# Fitting a minibinder to a strand edge and a helix end

An exposed strand edge poses a mixed chemical problem: its backbone offers hydrogen bonds, while the side chains around it offer nonpolar surface to bury. On the putative alkaline shock protein from unclassified Candidatus Arthromitus, such an edge lies beside an isoleucine-rich patch and the start of a helix.

Target sequence: MLHVKTSSGNVYYSEELIKNIVTLATMECNAVVGLANRNFREDNNNLSSGVKINLTEDKSKLNIHVFVIIKYGIKISIIANDIIHLIKDSIERFLELYINSIVVNVRGIRYEN

Starting binder, 72 residues: MTDKEYLRTFFDMLKELLENGENPEYVKITIDLPSNEQAQKMMDELSELVQKKKISAEELEEKFEEIIEMLQ

Computed backbone of the complex, before any changes:
């Protein structure tokens, strides 16, 4: 459970809920092949998502890291902006959370040719 | 794909971020190069410098050439 301090008091969120929202938002980006967990063995063992979250020190805002595999041939700046926009829209629409940072970690590239 | 070709792909991404990125702090490029941990460390350092805007494009190219030389 994440304990978030808001202007209205304390709110508690499931980490799994937030990670699922971030995962779905990230997969909406056409250039994203998938989320990279730390290694593919985690498919066999309660797969950790390719999403890490934590709160700022004052517990008011969310830091998000996504680990992605992307398609070759698309500018990384465009891909990253798409992912960040999608994540921000999803979090701010469904939850009373503010985002401090989103970091896109490119772990791999899929070649088509 | 050789390790050099793989690293060059990531270098091109770093260069594109540095030259065109308005907010490179939101993008971090990490690689998994288990065959050469030293090259992986050096690329990770370059990625951090690009993310923090603490390196010029000219310096980035010089540092990458050093990494490539190391792989020969």

All structures and changes in binding here are computed, not measured. The binder lays its first helix against target Ile76 and Ile109 and pairs a short strand with target Val104 and Val106. Each variant mutates the working design, the best binder so far, and is compared with it.

## The face of the first helix

Arg8Glu with Thr9Ile is predicted to leave binding about the same. Binder position 8 makes no lasting target contact with either charge. Ile9 stays against target Tyr72 and Ile109 and trades a hydrogen bond to target Tyr111 for nonpolar contact, apparently an even exchange. The starting design is retained.

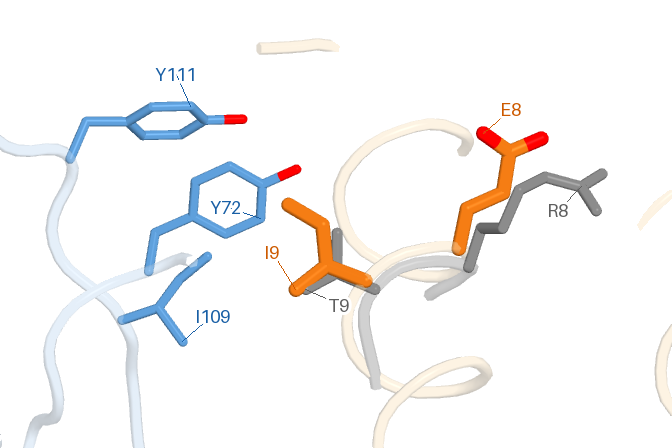
Thr9Ile and Arg8Glu, with old side chains in gray, new ones in orange, and target Tyr72, Ile109 and Tyr111 in blue. Each close-up shows one of several predicted models, with close polar atoms joined by dashes; the discussion ignores those that don't recur across predictions.

Phe10Tyr with Glu16Asn is predicted to impair binding and is dropped. In the working design, Phe10 touches target Ile109, while Glu16 hydrogen-bonds to target Ser77 and the backbone of Ile76 and Ser77. A carboxylate suits the free amides at the start of a helix, and neutral asparagine may serve less well. The variant cannot be placed reliably, however, and either mutation could be responsible.

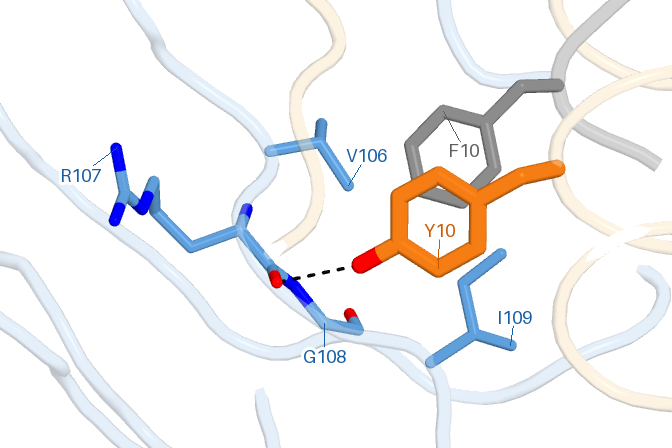
Phe10Tyr with target Val106, Arg107, Gly108 and Ile109.

Glu16Asp with Asp32Ser makes little difference to predicted binding and is not adopted. Asp16 keeps the hydrogen bonds to target Ile76 and Ser77, suggesting that a shorter acid suffices. Ser32 gives up a salt bridge to target Arg107, although new contacts along the binder's strand may compensate.

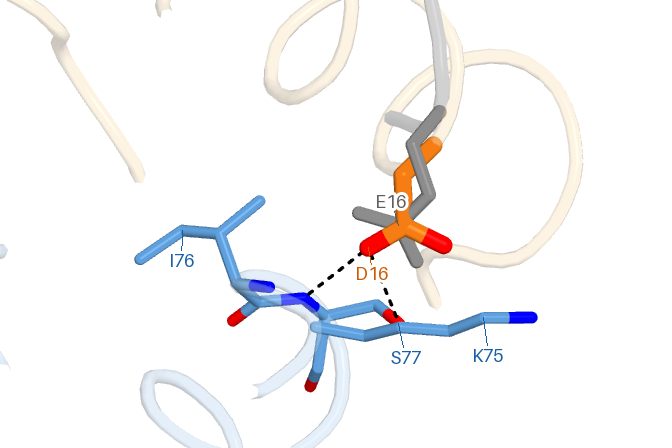
Glu16Asp with target Lys75, Ile76 and Ser77.

Together, Phe10Ser and Glu16Ala are predicted to diminish binding, so neither is kept. They remove the ring that meets target Ile109 and the carboxylate that meets the target helix. Both losses are plausible causes, but there is no dependable pose to examine.

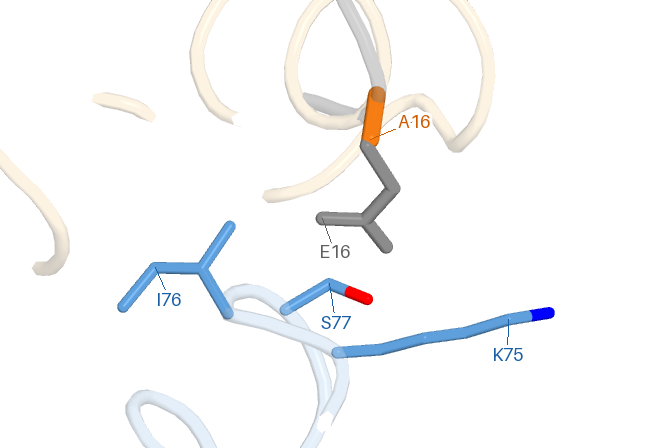
Glu16Ala, laid onto the earlier design's pose, with target Lys75, Ile76 and Ser77.

## The approach to the strand and the binder's body

The combination of Phe10Ile, Glu16Asn and Tyr26Phe is predicted to impair binding and is set aside. Binder Tyr26 rests against target Ile84 and pairs its backbone with target Val104, neither of which should require its hydroxyl. That points tentatively to the helix mutations, though the variant's placement is uncertain.

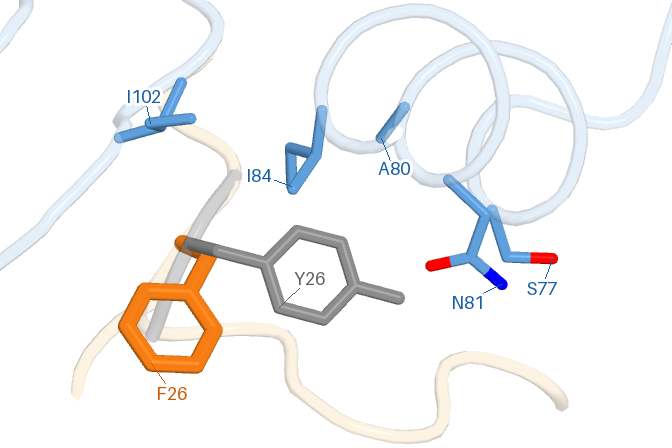
Tyr26Phe with target Ser77, Ala80, Asn81, Ile84 and Ile102.

Tyr6Asn, Tyr26Trp and Val27Thr are predicted to diminish binding, and the working design stands. Beforehand, Tyr6 only grazes target Arg107 and Gly108, and Val27 brushes target Ile76, Ala80 and Val104. A bulkier ring followed by a more polar strand residue could disturb the pairing, but without a reliable pose the contacts cannot explain the result.

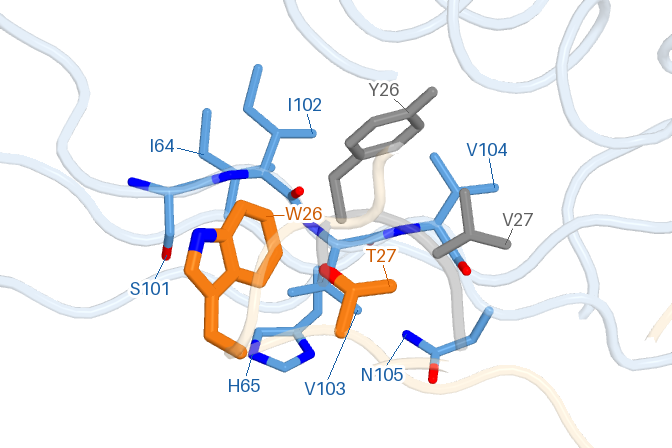
Tyr26Trp and Val27Thr, laid onto the earlier design's pose, with target residues including Ile102, Val103, Val104 and Asn105.

Phe11Leu with Ile55Val is predicted to improve binding, and this variant becomes the working design. Neither position holds a target contact before or after. Elsewhere, binder Tyr6 gains contact with target Ile109 and a hydrogen bond to its backbone, Met13 reaches target Val106, and Glu16 loses its bonds to target Ser77. The effect is presumably indirect, perhaps through how the binder's helix settles.

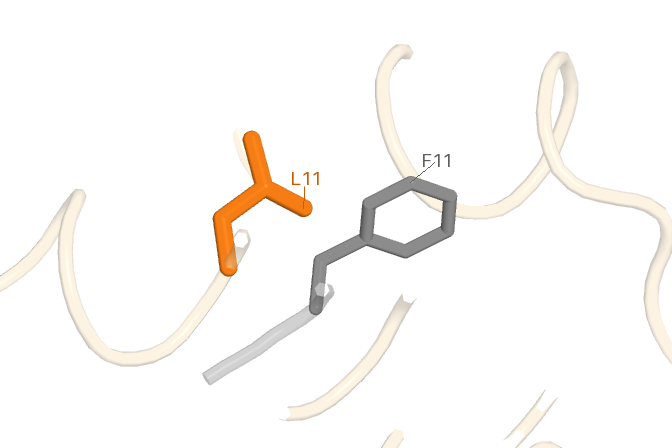
Phe11Leu, with no target residue close enough to be drawn.

Leu17Phe, Glu25Pro and Tyr26Asn are predicted to diminish binding sharply and are discarded. In the working design, Leu17 meets target Ile76, Glu25 has no stable partner on the target, and Tyr26 covers target Ala80 and Ile84 while hydrogen-bonding to Asn81. Added bulk, a constrained backbone or the lost ring could each matter, and no trustworthy pose separates them.

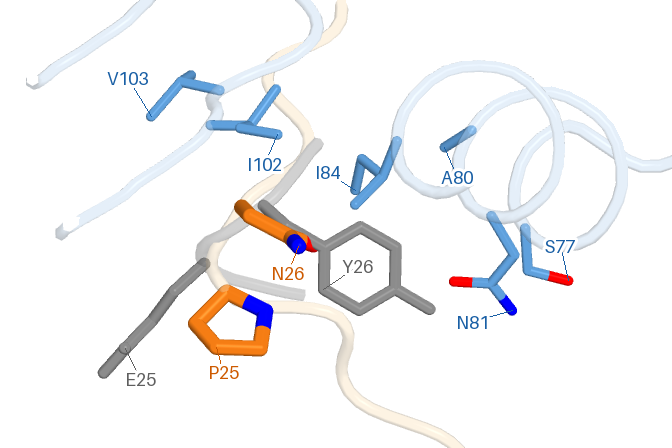
Tyr26Asn and Glu25Pro with target Ser77, Ala80, Asn81, Ile84, Ile102 and Val103.

Tyr26Asn with Asp44Ala and Met70Val is predicted to boost binding, and all three are carried forward. Asn26 lets go of target Ala80 and Asn81 but keeps the Ile84 contact and the backbone bond to Val104. Binder positions 44 and 70 make no persistent target contact. Glu16 regains its bonds to target Ser77, while some other helix contacts lapse. No single mutation can take credit, but the ring at 26 appears dispensable, which casts suspicion on the other mutations in the preceding variant.

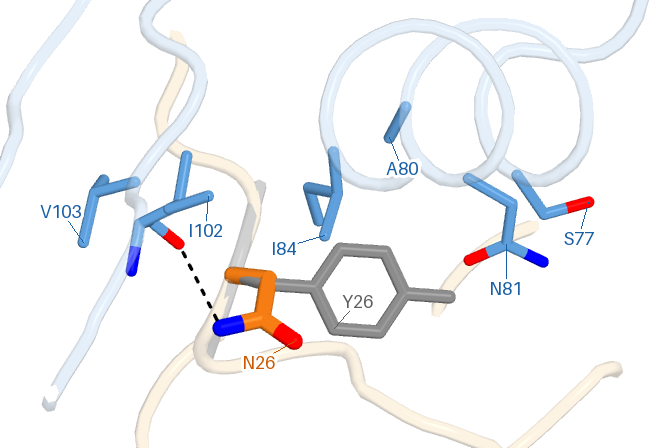
Tyr26Asn with target Ser77, Ala80, Asn81, Ile84, Ile102 and Val103.

## The far end of the strand pairing

Thr30Leu and Leu71Val together are predicted to improve binding and join the working design. Thr30 hydrogen-bonds to target Asn105; Leu30 instead lies against target Phe67 and Arg107, preserving the backbone's bonds to target Val106 and Arg107. Binder Ile29 also gains contact with target Val106. Burying leucine against an aromatic ring and arginine's aliphatic stem is a likely explanation, although binder Val71, with no target contact of its own, may contribute.

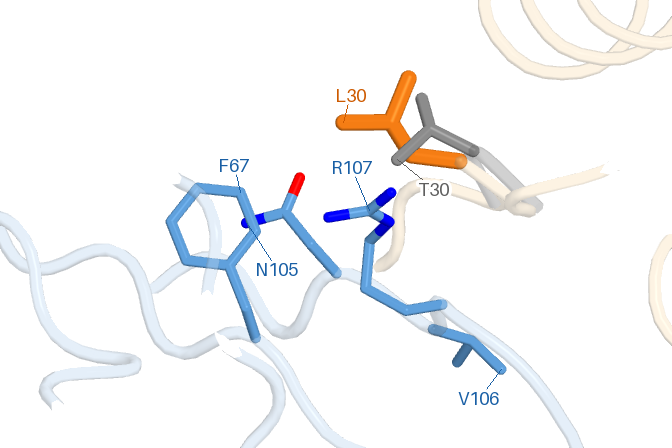
Thr30Leu with target Phe67, Asn105, Val106 and Arg107.

Met13Val, Leu30Thr and Ile31Val are predicted to impair binding severely and are rejected. Thr30 recovers its bond to target Asn105 but loses Phe67, Val31 scarcely reaches target Arg107, and Val13 touches target Ile109 in place of Ile70. The whole pose shifts. Shortening three side chains at once probably leaves too little nonpolar surface buried.

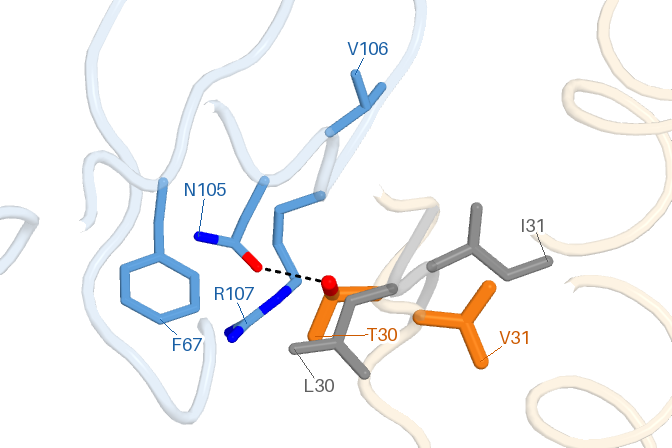
Leu30Thr and Ile31Val with target Phe67, Asn105, Val106 and Arg107.

## The start of the target helix and its neighboring loop

Combining Thr9Ile, Glu16Lys and Val27Gln is predicted to diminish binding greatly, so the working design is unchanged. Lysine would bring positive charge beside target Lys75 and cannot accept hydrogen bonds as Glu16 does. Glutamine would put a polar group where Val27 now touches target Ile76. Both explanations are inferences, since the variant has no well-defined placement.

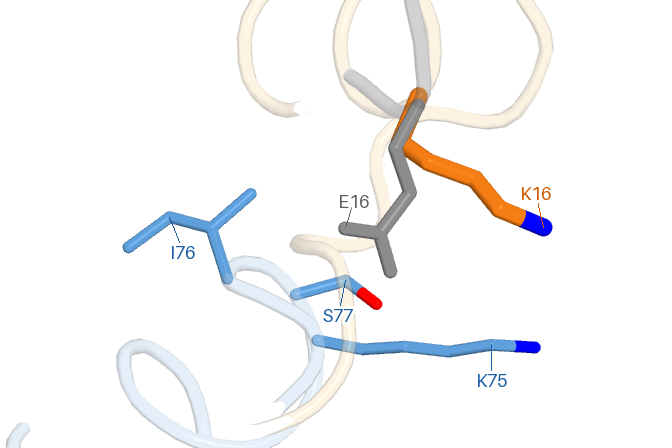
Glu16Lys, laid onto the earlier design's pose, with target Lys75, Ile76 and Ser77.

Met13Val with Glu16Ala is predicted to impair binding heavily and is not kept. Met13 spans target Ile70 and Ile76, and Glu16, a helical turn away, bonds to target Ile76 and Ser77. No reliable pose emerges, but shortening both plausibly removes neighboring holds on the same part of the target.

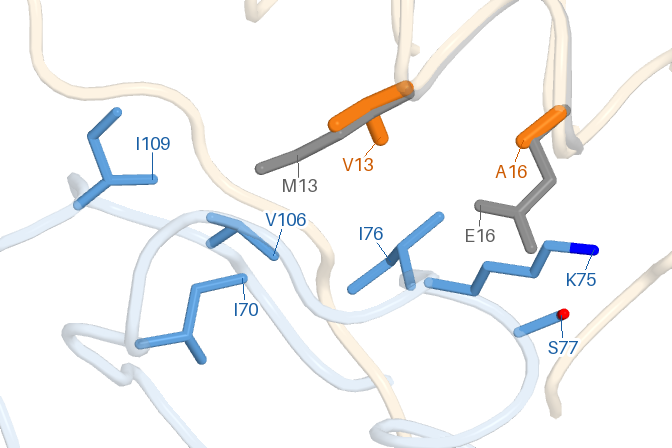
Met13Val and Glu16Ala, laid onto the earlier design's pose, with target Ile70, Lys75, Ile76, Ser77, Val106 and Ile109.

The pair Leu17Phe and Asn20Asp is predicted to diminish binding steeply and is dropped. Phe17 still touches target Ile76, and Asp20 gains a hydrogen bond to target Ser77. However, Glu16 loses its own bond to that serine, while Val27 and Phe10 lose contact with target Ile76 and Gly108, respectively. The ring may crowd the interface, which would fit both Phe17 variants, or the new acid may compete with Glu16.

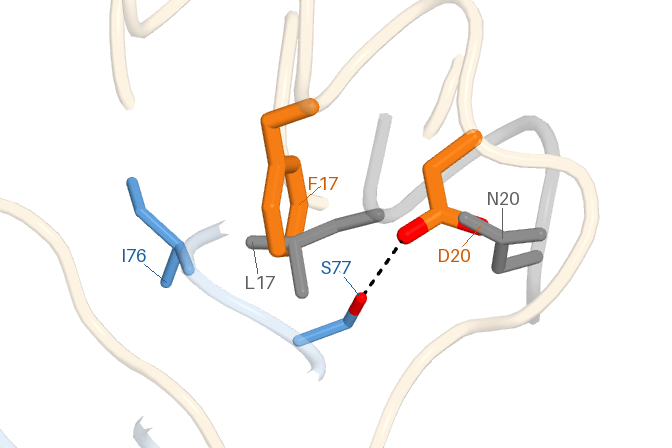
Leu17Phe and Asn20Asp with target Ile76 and Ser77.

Thr9Tyr with Met13Thr is predicted to impair binding, and neither is retained. Tyr9 keeps its neighbors and adds a hydrogen bond to the backbone of target Gly73. Thr13 no longer reaches target Ile70, and Glu16 loses its bond to the backbone of target Ile76. The added bond apparently fails to offset these losses.

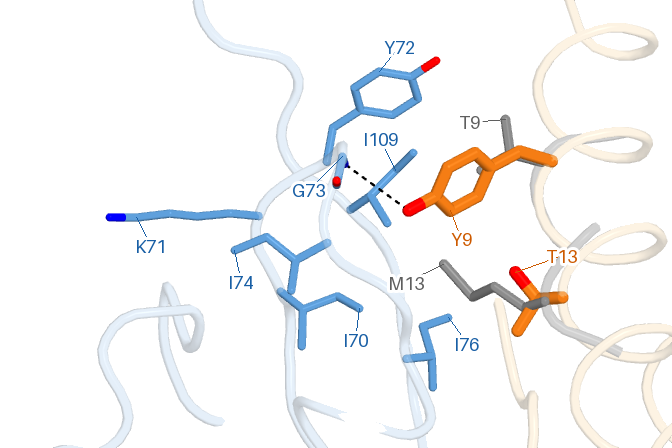
Thr9Tyr and Met13Thr with target residues including Ile70, Tyr72, Gly73, Ile76 and Ile109.

Thr9Ile with Glu16Ala is predicted to diminish binding greatly and is discarded. The variant cannot be positioned with confidence. Because Ile9 is tolerated against target Tyr72 and Ile109 in the first variant, the likelier cause is the loss of Glu16's hydrogen bonds, although the two backgrounds differ.

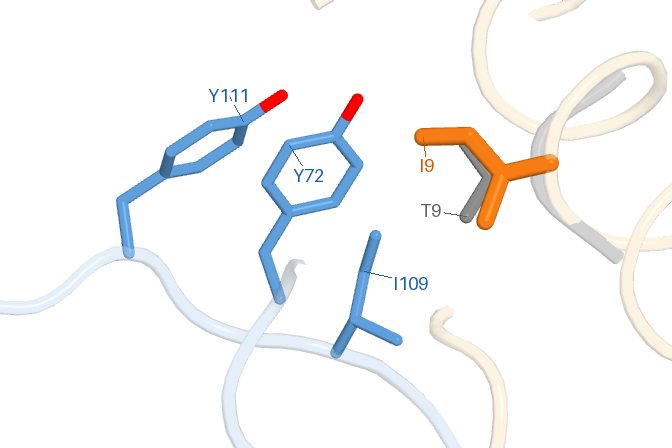
Thr9Ile, laid onto the earlier design's pose, with target Tyr72, Ile109 and Tyr111.

## The whole interface

The best design carries Phe11Leu, Tyr26Asn, Thr30Leu, Asp44Ala, Ile55Val, Met70Val and Leu71Val. Together they are predicted to improve binding greatly over the start, with a confidently modelled interface.

Final binder: MTDKEYLRTFLDMLKELLENGENPENVKILIDLPSNEQAQKMMAELSELVQKKKVSAEELEEKFEEIIEVVQ

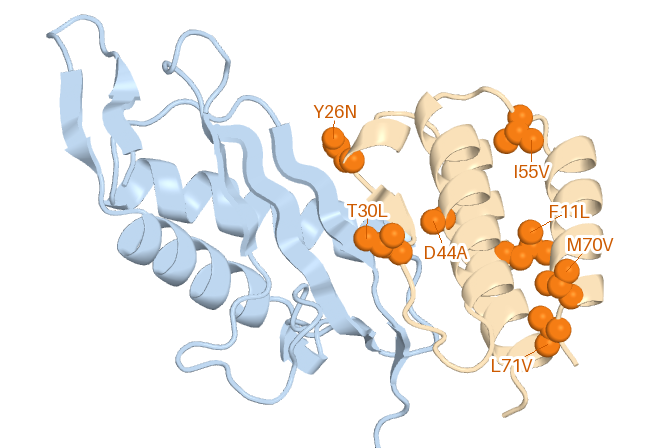
The final complex, with the target in pale blue, the binder in pale orange and side chains that differ from the start as orange spheres.

On the binder's helix, the predictions favor an acid at position 16, facing the start of the target helix, and nonpolar residues around it: Phe10 against target Ile109, a long methionine at 13 reaching target Ile70 and Ile76, and leucine at 17. Position 9 appears to accept threonine or isoleucine.

Along the strand, they favor backbone pairing from binder positions 26, 28, 30 and 32 to target Val104, Val106 and Arg107, supported by nonpolar side chains at 27, 29 and 31 and a leucine at 30 that reaches target Phe67. Position 26 need not be aromatic, and residues outside the interface seem to matter too.

Because every variant combines mutations, these preferences remain inferences. The predictions argue against a neutral or positive residue at 16, short branched residues at 13, an aromatic ring at 17 and a polar side chain at 27.